The target is acyl carrier protein from Bacillota, or possibly one domain of it.

Target sequence: MEFTNCVSNVASTCPELDLVHYQEILKENGIEWTSISLHEADVSQLDLQCVMALILGAVRIERFCEGVLQDFWEEGDIDLWLGRLQDLLSR

Starting minibinder sequence: QKKKKKKKRFFYNAIRLYIIMFILLNPSSELAKELLEIIEKLESLSPEEQEKEFEELFKKYLEKVDEETKKKLKKIYKFLISLFKKFKKKIQ

Here is the predicted structure of the unmutated complex.
Amino acid sequence: MEFTNCVSNVASTCPELDLVHYQEILKENGIEWTSISLHEADVSQLDLQCVMALILGAVRIERFCEGVLQDFWEEGDIDLWLGRLQDLLSR
Amino acid sequence: QKKKKKKKRFFYNAIRLYIIMFILLNPSSELAKELLEIIEKLESLSPEEQEKEFEELFKKYLEKVDEETKKKLKKIYKFLISLFKKFKKKIQ
């Protein structure tokens, strides 16, 4: 899936984000690597690294649970996560 | 009505995600500012208008990046076009 490859490519070309360790990044911010915890995450205080870990985490769950990524889209989670990234990048 | 809103929002977010990933792969403050403004413009557009604006954006910025980045962008562009076609077909 090219979308998942795109997200993985960002992880590999931006080593300062340390996204190989996305599960640890999420855990340090109180977010478990589960669909429920990712859905419930409040991004208003998360930094760029953690929001990218959130997106990568969602992409990686799709490998085990077909359709969960579409659920994140339909529930508005991706919308909120991308909105936070835009805000962080505009600074 | 609900389905139509979902389809419109999905197109917008797919393009938005591509633009954000492009910014992250090519950290230029001038380019990033321009692309973020384009994202804001796209939100109010119809899916057909969003697709047209995205094609124009892709053509414009392909000329502004090196050959390695151009290869990455073409792969991502092909994926997004394929995704748009799948969504249009399913929702019709």
């Amino acid at each position: 899936m090219e979308f998942t490859n795109c997200v993985s490519n960002v992880a590999s070309t931006c080593p300062e984000l340390d996204l190989v360790h996305y599960q640890e990044i999420l855990k340090e911010n109180g977010i478990e690597w589960t669909s429920i915890s990712l859905h419930e995450a409040d991004v208003s205080q998360l930094d760029l690294q953690c929001v990218m870990a959130l997106i990568l985490g969602a992409v990686r769950i799709e490998r085990f649970c077909e359709g969960v990524l579409q659920d994140f889209w339909e529930e508005g989670d991706i919308d909120l996560w991308l909105g936070r990234l835009q805000d962080l990048l505009s600074r | 009505q609900k389905k139509k809103k979902k389809k419109k929002r999905f197109f917008y977010n797919a393009i938005r995600l591509y633009i954000i990933m492009f910014i992250l792969l090519n950290p230029s403050s001038e380019l990033a500012k321009e692309l973020l403004e384009i994202i804001e413009k796209l939100e109010s557009l119809s899916p057909e208008e969003q697709e047209k604006e995205f094609e124009e954006l892709f053509k414009k910025y392909l000329e502004k990046v090196d050959e390695e980045t151009k290869k990455k962008l073409k792969k991502i562009y092909k994926f997004l076009i394929s995704l748009f076609k799948k969504f249009k077909k399913k929702i019709q």

All structures and binding effects here are computed estimates, which only experiments could confirm.

Problem 1. How does the starting binder, our first incumbent, respond to Y12F and N13K in helix 1 plus F79L in helix 4?

Solution. The design scores far below the incumbent and cannot be placed reliably on the target. Originally, N13 hydrogen-bonds to target D79 and lies against W73, Y12 grazes target Q86, and the binder's F79 rests on target E2 and F3. Lysine may fit poorly despite its complementary charge, but no mutation is isolated.

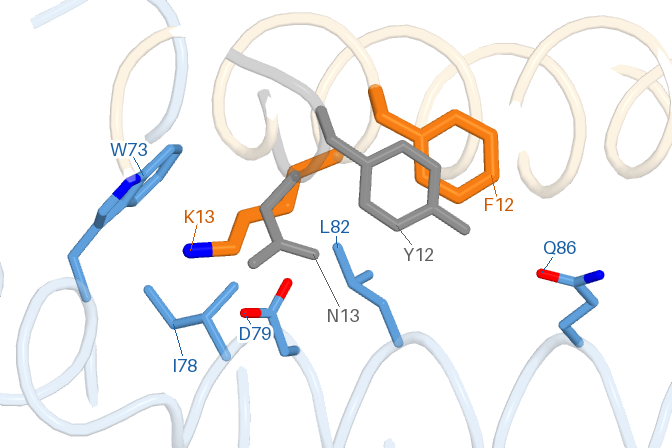
Binder N13K and Y12F near target W73, D79 and Q86, with old side chains gray, new ones orange and target residues blue. Dashes in these pictures mark polar contacts in a single prediction; the description keeps to bonds found in a majority of the models.

Problem 2. What does I20W do in helix 1?

Solution. It is predicted to destabilize the complex greatly, leaving no dependable binding arrangement. I20 nestles against target L82, L85 and Q86, where tryptophan is probably too bulky.

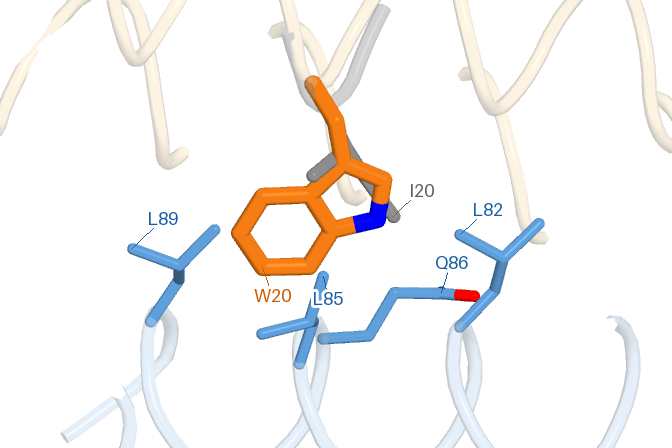
I20W laid onto the earlier pose, with target L82, L85, Q86 and L89.

Problem 3. Is L24Q, in helix 1, favored?

Solution. The calculation disfavors it, and the binder's position becomes uncertain. L24 meets hydrophobic target V10 and M52, which would offer a polar amide little compensation for leaving water.

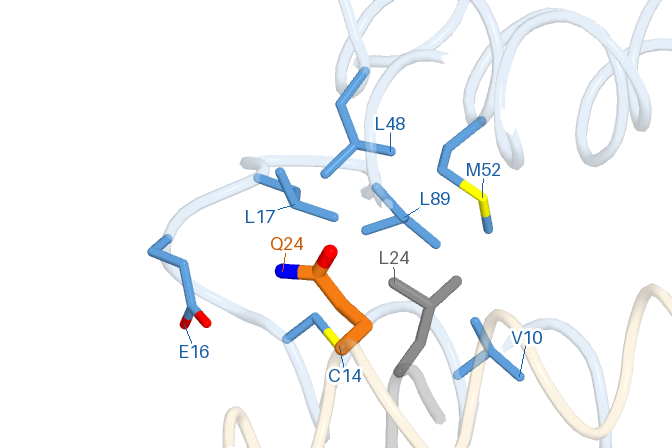
L24Q with target V10, L48, M52 and L89.

Problem 4. How do R9N and R16L in helix 1 fare alongside L36N in helix 2?

Solution. The modelled interaction gets much weaker, with no trustworthy pose. Both arginines form salt bridges to target D79 in the incumbent, and L36 covers target Q86, L89 and S90. Losing charge pairing, hydrophobic cover or both could be responsible.

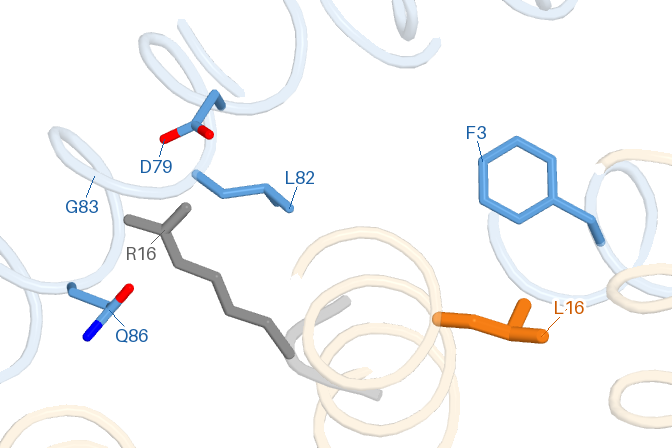
R16L laid onto the earlier pose, with target D79, L82 and Q86.

Problem 5. What follows from R16K alone?

Solution. This design scores far below the incumbent and finds no clear placement. Besides its salt bridge, R16 hydrogen-bonds to the target's D79 backbone and to Q86, and leans on L82. Lysine keeps the charge but probably cannot reproduce the network of arginine's broad guanidinium group.

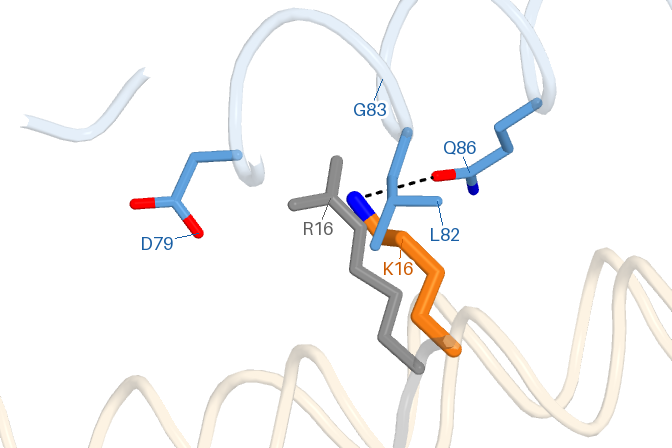
R16K with target D79, L82 and Q86.

Problem 6. What does L36F do in helix 2?

Solution. It is predicted to stabilize the complex, and this design becomes the incumbent. Like leucine, phenylalanine contacts target Q86, L89 and S90, perhaps covering them more fully. Binder I20 also reaches target L89, while R16 stops leaning on Q86.

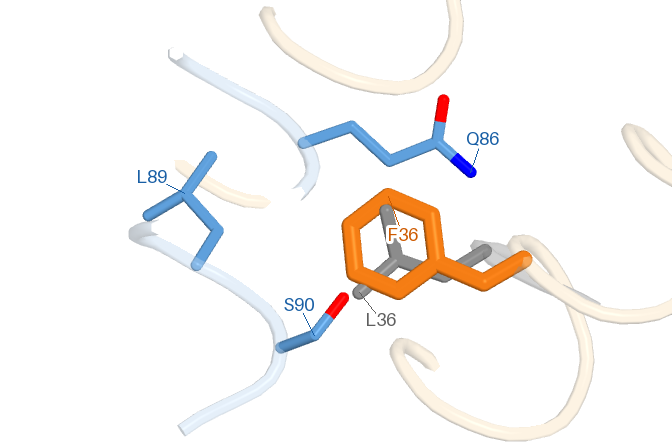
L36F with target Q86, L89 and S90.

Problem 7. With F36 in place, how does N13Q fare in helix 1?

Solution. The calculation strongly disfavors it and yields no reliable pose. N13 sits against target W73, D79 and L82, hydrogen-bonding to D79. In this setting, an extra methylene may push the amide out of position.

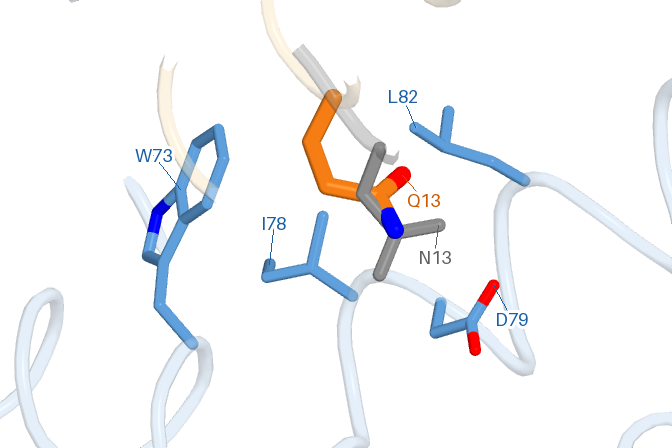
N13Q with target W73, D79 and L82.

Problem 8. What is the effect of F10Y in helix 1?

Solution. The modelled interaction gets much weaker, and the binder's placement is unresolved. F10 rests on target W73. The added hydroxyl may be hard to accommodate in this particular arrangement, though the contacts do not show why.

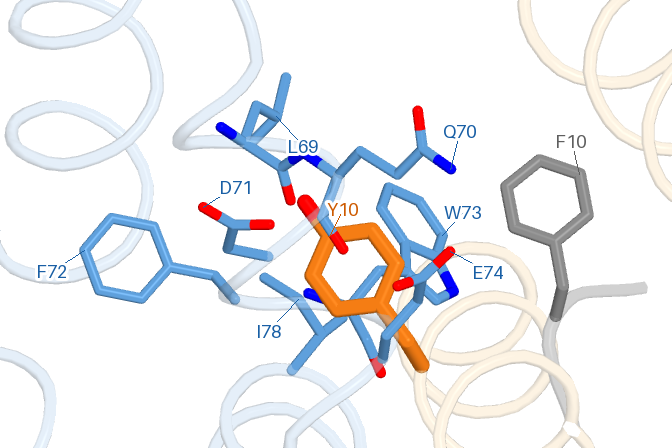
F10Y laid onto the earlier pose, with target W73 and E74.

Problem 9. How does R9Y, in helix 1, compare?

Solution. It scores below the incumbent. The salt bridge from R9 to target D79 gives way to a glancing tyrosine contact with target W73, apparently a poor trade. Binder F87 also loses touch with target Q70.

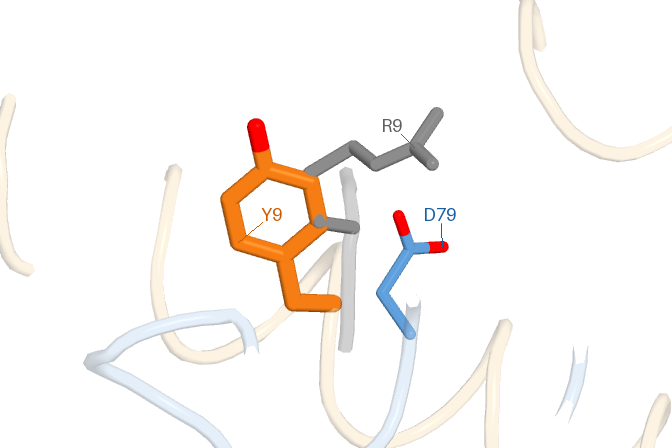
R9Y with target D79.

Problem 10. What happens when F10Y and L17F in helix 1 accompany E34L in helix 2?

Solution. The modelled interaction gets stronger, and all three mutations enter the incumbent. The binder settles into a different position. Where L17 touched target L82, F17 spans F3, C6, V7 and L82, a largely hydrophobic patch suited to a ring. Y10 stays on target W73, and position 34 remains away from the interface.

Binder Y18 now meets target E2 and C6 and hydrogen-bonds to the F3 backbone, while binder I20, I39 and I76 lose contact with target L89, Q86 and C6, respectively. F17 is a plausible contributor, and the repositioning may explain why Y10 is now tolerated, but neither idea is tested separately.

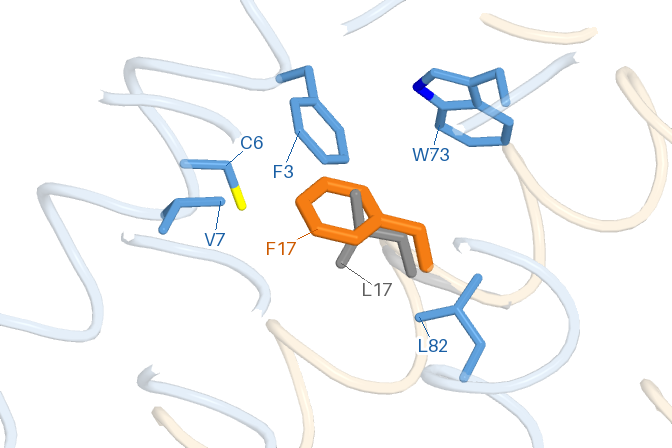
L17F with target F3, C6, V7 and L82.

Problem 11. What does Y18F do in helix 1?

Solution. A large destabilization of the complex is predicted. Y18 contacts target E2 and C6 and hydrogen-bonds to the F3 backbone, whereas phenylalanine keeps no consistent contact. The hydroxyl appears to anchor the ring.

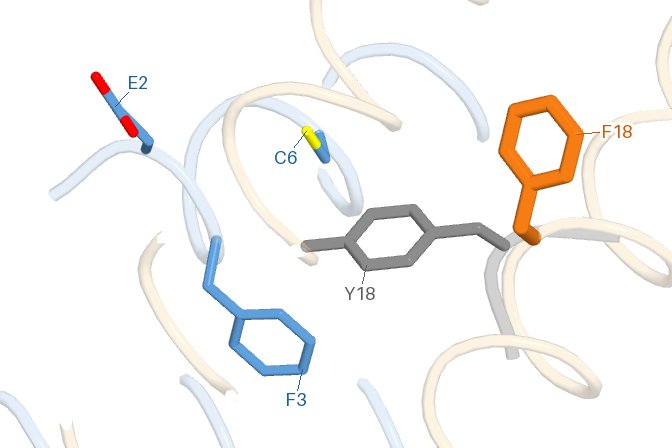
Y18F with target E2, F3 and C6.

Problem 12. How do K6R, L24A and L25I, all in helix 1, fare together?

Solution. They are heavily disfavored by the calculation, which gives no credible pose. In the incumbent, K6 forms a salt bridge with target E74, L24 fills the space among target V10, L48, M52 and L89, and L25 meets target N9, V10 and T13. Alanine would likely leave a cavity, although the other mutations may contribute.

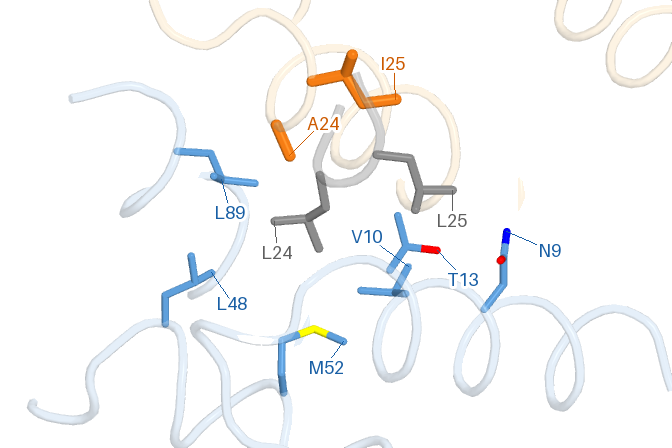
L24A and L25I laid onto the earlier pose, with target V10, T13, L48, M52 and L89.

Problem 13. Is A14T, in helix 1, favored?

Solution. It scores above the incumbent and is carried forward. Both alanine and threonine only brush target W73, so the contacts do not explain the gain.

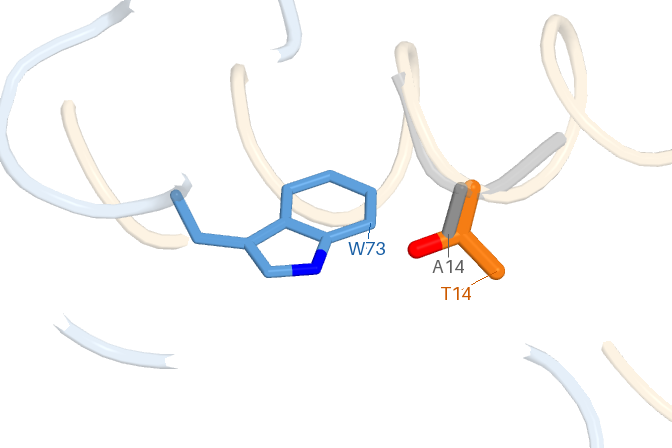
A14T with target W73.

Problem 14. What results from N13Q in helix 1, I39L in helix 2 and L62V in helix 3?

Solution. The combination is predicted to stabilize the complex and becomes the incumbent. Q13 stays against target W73 and D79 but lacks asparagine's hydrogen bond and L82 contact. Position 39 still grazes target Q86, and position 62 makes no lasting target contact. Binder R16 loses its salt bridge to target D79, and Y18 loses its links to target E2 and the F3 backbone.

These losses leave the gain unexplained. Since N13Q was disfavored earlier, its effect may depend on the surrounding sequence, or its companions may compensate.

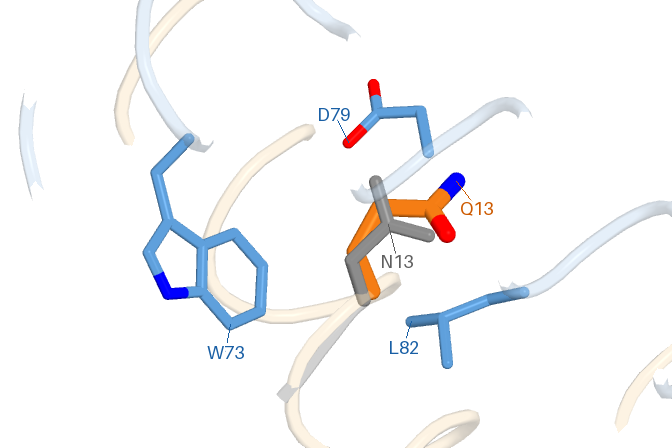
N13Q with target W73, D79 and L82.

Problem 15. How do R9Y and Y18K in helix 1 fare with K86E in helix 4?

Solution. The modelled interaction gets weaker. Y9 lies against target W73 in place of the salt bridge to D79. K18 keeps contact with target C6 but loses the hydrogen bond Y18 now makes to the M1 backbone. Position 86 stays off the interface. Binder R16 regains its salt bridge, but M21 and L24 lose target C6 and V10, respectively. The lost polar anchors and packing may both matter.

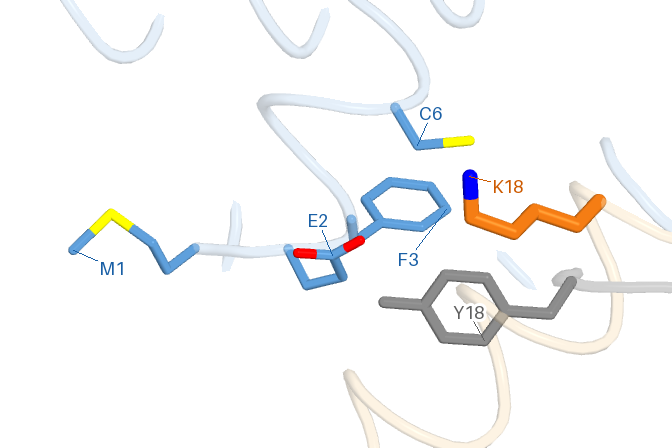
Y18K with target M1, E2, F3 and C6.

Problem 16. What do I20L, I23Q and L24Y do to helix 1?

Solution. The design scores far below the incumbent, and the binder moves. Position 20 leaves target L82, L85 and Q86 for E2 and F3, while position 23 grazes target E2 instead of L89. Position 24 abandons its hydrophobic pocket for target M1, E62 and L69. Binder Q13, R16 and M21 lose contacts too. Tyrosine may be too large for the pocket, but its effect is not isolated.

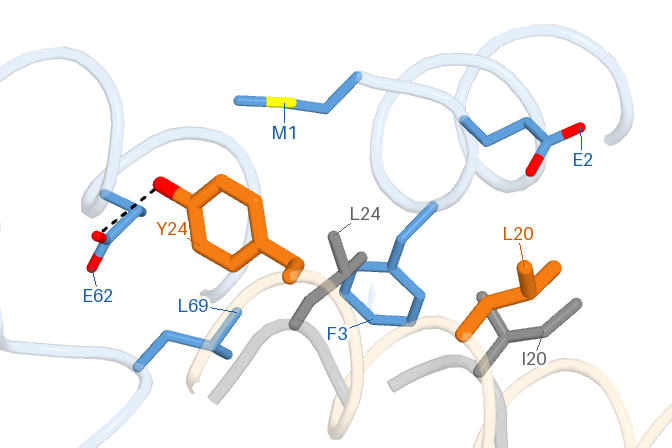
L24Y and I20L with the old binder laid onto the new pose, near target M1, E2, F3, E62 and L69.

Problem 17. What does Y18K do by itself?

Solution. The calculation strongly disfavors it. Lysine still touches target C6, but the hydrogen bond to the M1 backbone disappears, and binder M21 loses target C6 and M52. A new hydrogen bond from binder Q13 to target D79 apparently cannot compensate. Why the drop is smaller alongside R9Y and K86E is unclear.

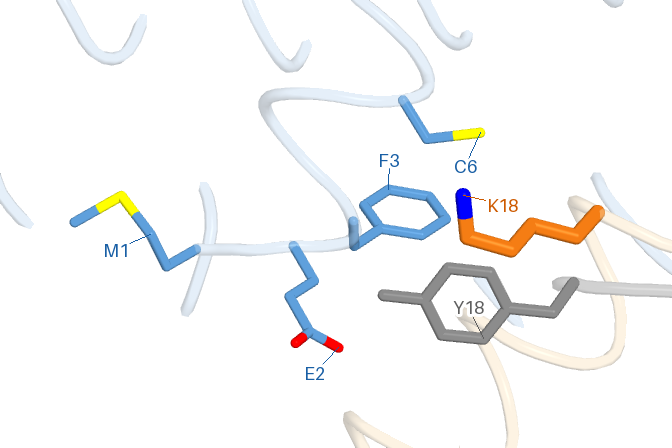
Y18K with target M1, E2, F3 and C6.

Problem 18. How does Y18R fare with L39N and E40Q in helix 2?

Solution. The trio is predicted to destabilize the complex severely, leaving its geometry uncertain. L39 and E40 only skim target Q86, so removing Y18 from target M1 and C6 is the likeliest cause, though unproven.

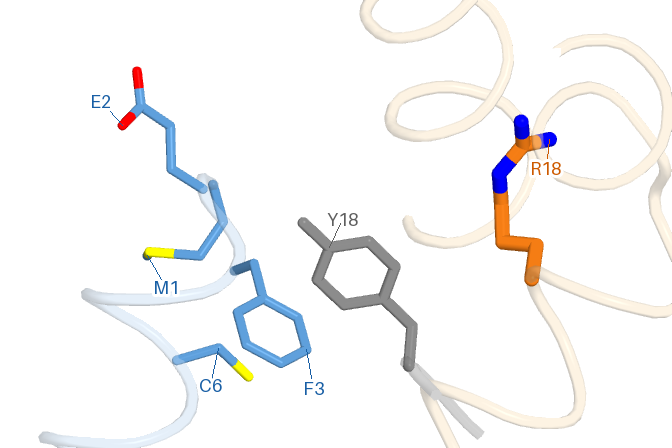
Y18R laid onto the earlier pose, with target M1, E2, F3 and C6.

Problem 19. What comes of T14V and Y18Q in helix 1 with E40D in helix 2?

Solution. This design scores below the incumbent. Position 14 brushes target E2 and F3 instead of W73, and D40 gains a hydrogen bond to target Q86. However, Q18 only grazes target C6 and lacks the M1 hydrogen bond. Binder F17 gains target M52, but M21 loses C6 and M52, and I20 loses Q86. The result again suggests that tyrosine suits position 18.

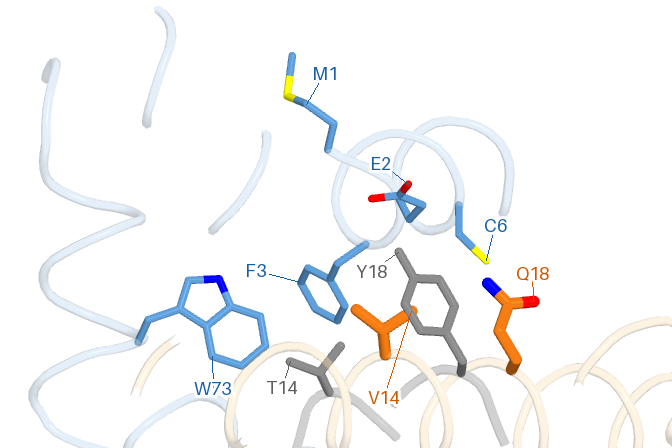
Y18Q and T14V with target M1, E2, F3, C6 and W73.

The best design overall is that of Problem 14, carrying F10Y, N13Q, A14T, L17F, E34L, L36F, I39L and L62V. It scores far above the start, and its interface is predicted with confidence.

Final sequence: QKKKKKKKRYFYQTIRFYIIMFILLNPSSELAKLLFEILEKLESLSPEEQEKEFEELFKKYVEKVDEETKKKLKKIYKFLISLFKKFKKKIQ

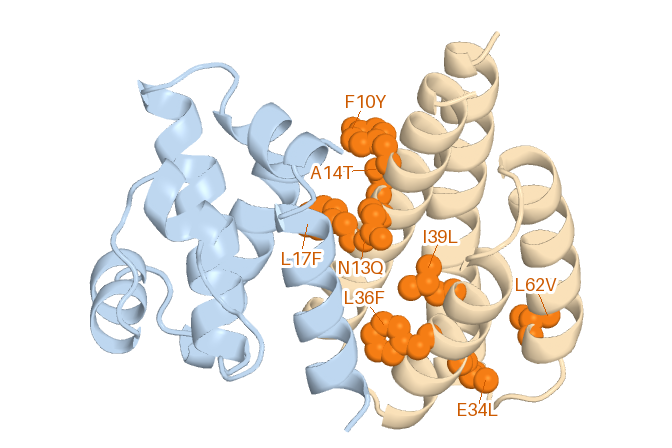
The final complex, with the target pale blue, the binder pale orange and side chains that differ from the start as orange spheres.

The predictions favor an interface carried mainly by binder helix 1, with a closely fitted hydrophobic center: F17 against target F3, C6, V7 and L82; I20 against L82, L85 and Q86; M21 against C6, V10 and M52; L24 among V10, L48, M52 and L89; and L25 against V10 and T13. From helix 2, an aromatic F36 covers target Q86 and L89.

Around this center, they favor positive K6 and R9 opposite target E74 and D79, and arginine at 16 for hydrogen bonds to the D79 backbone and Q86. Position 18 suits tyrosine, which offers both a ring for target C6 and a hydroxyl for the target's N-terminal backbone. Binder Y10 and Q13 lie against target W73 but are favored only within combinations, while T14 helps for unclear reasons.

The calculations argue against tryptophan at 20, a polar residue at 24, lysine at 16, tyrosine at 9 and every tested replacement of Y18. Shrinking or enlarging L24 also looks risky, although both changes appear only alongside other mutations.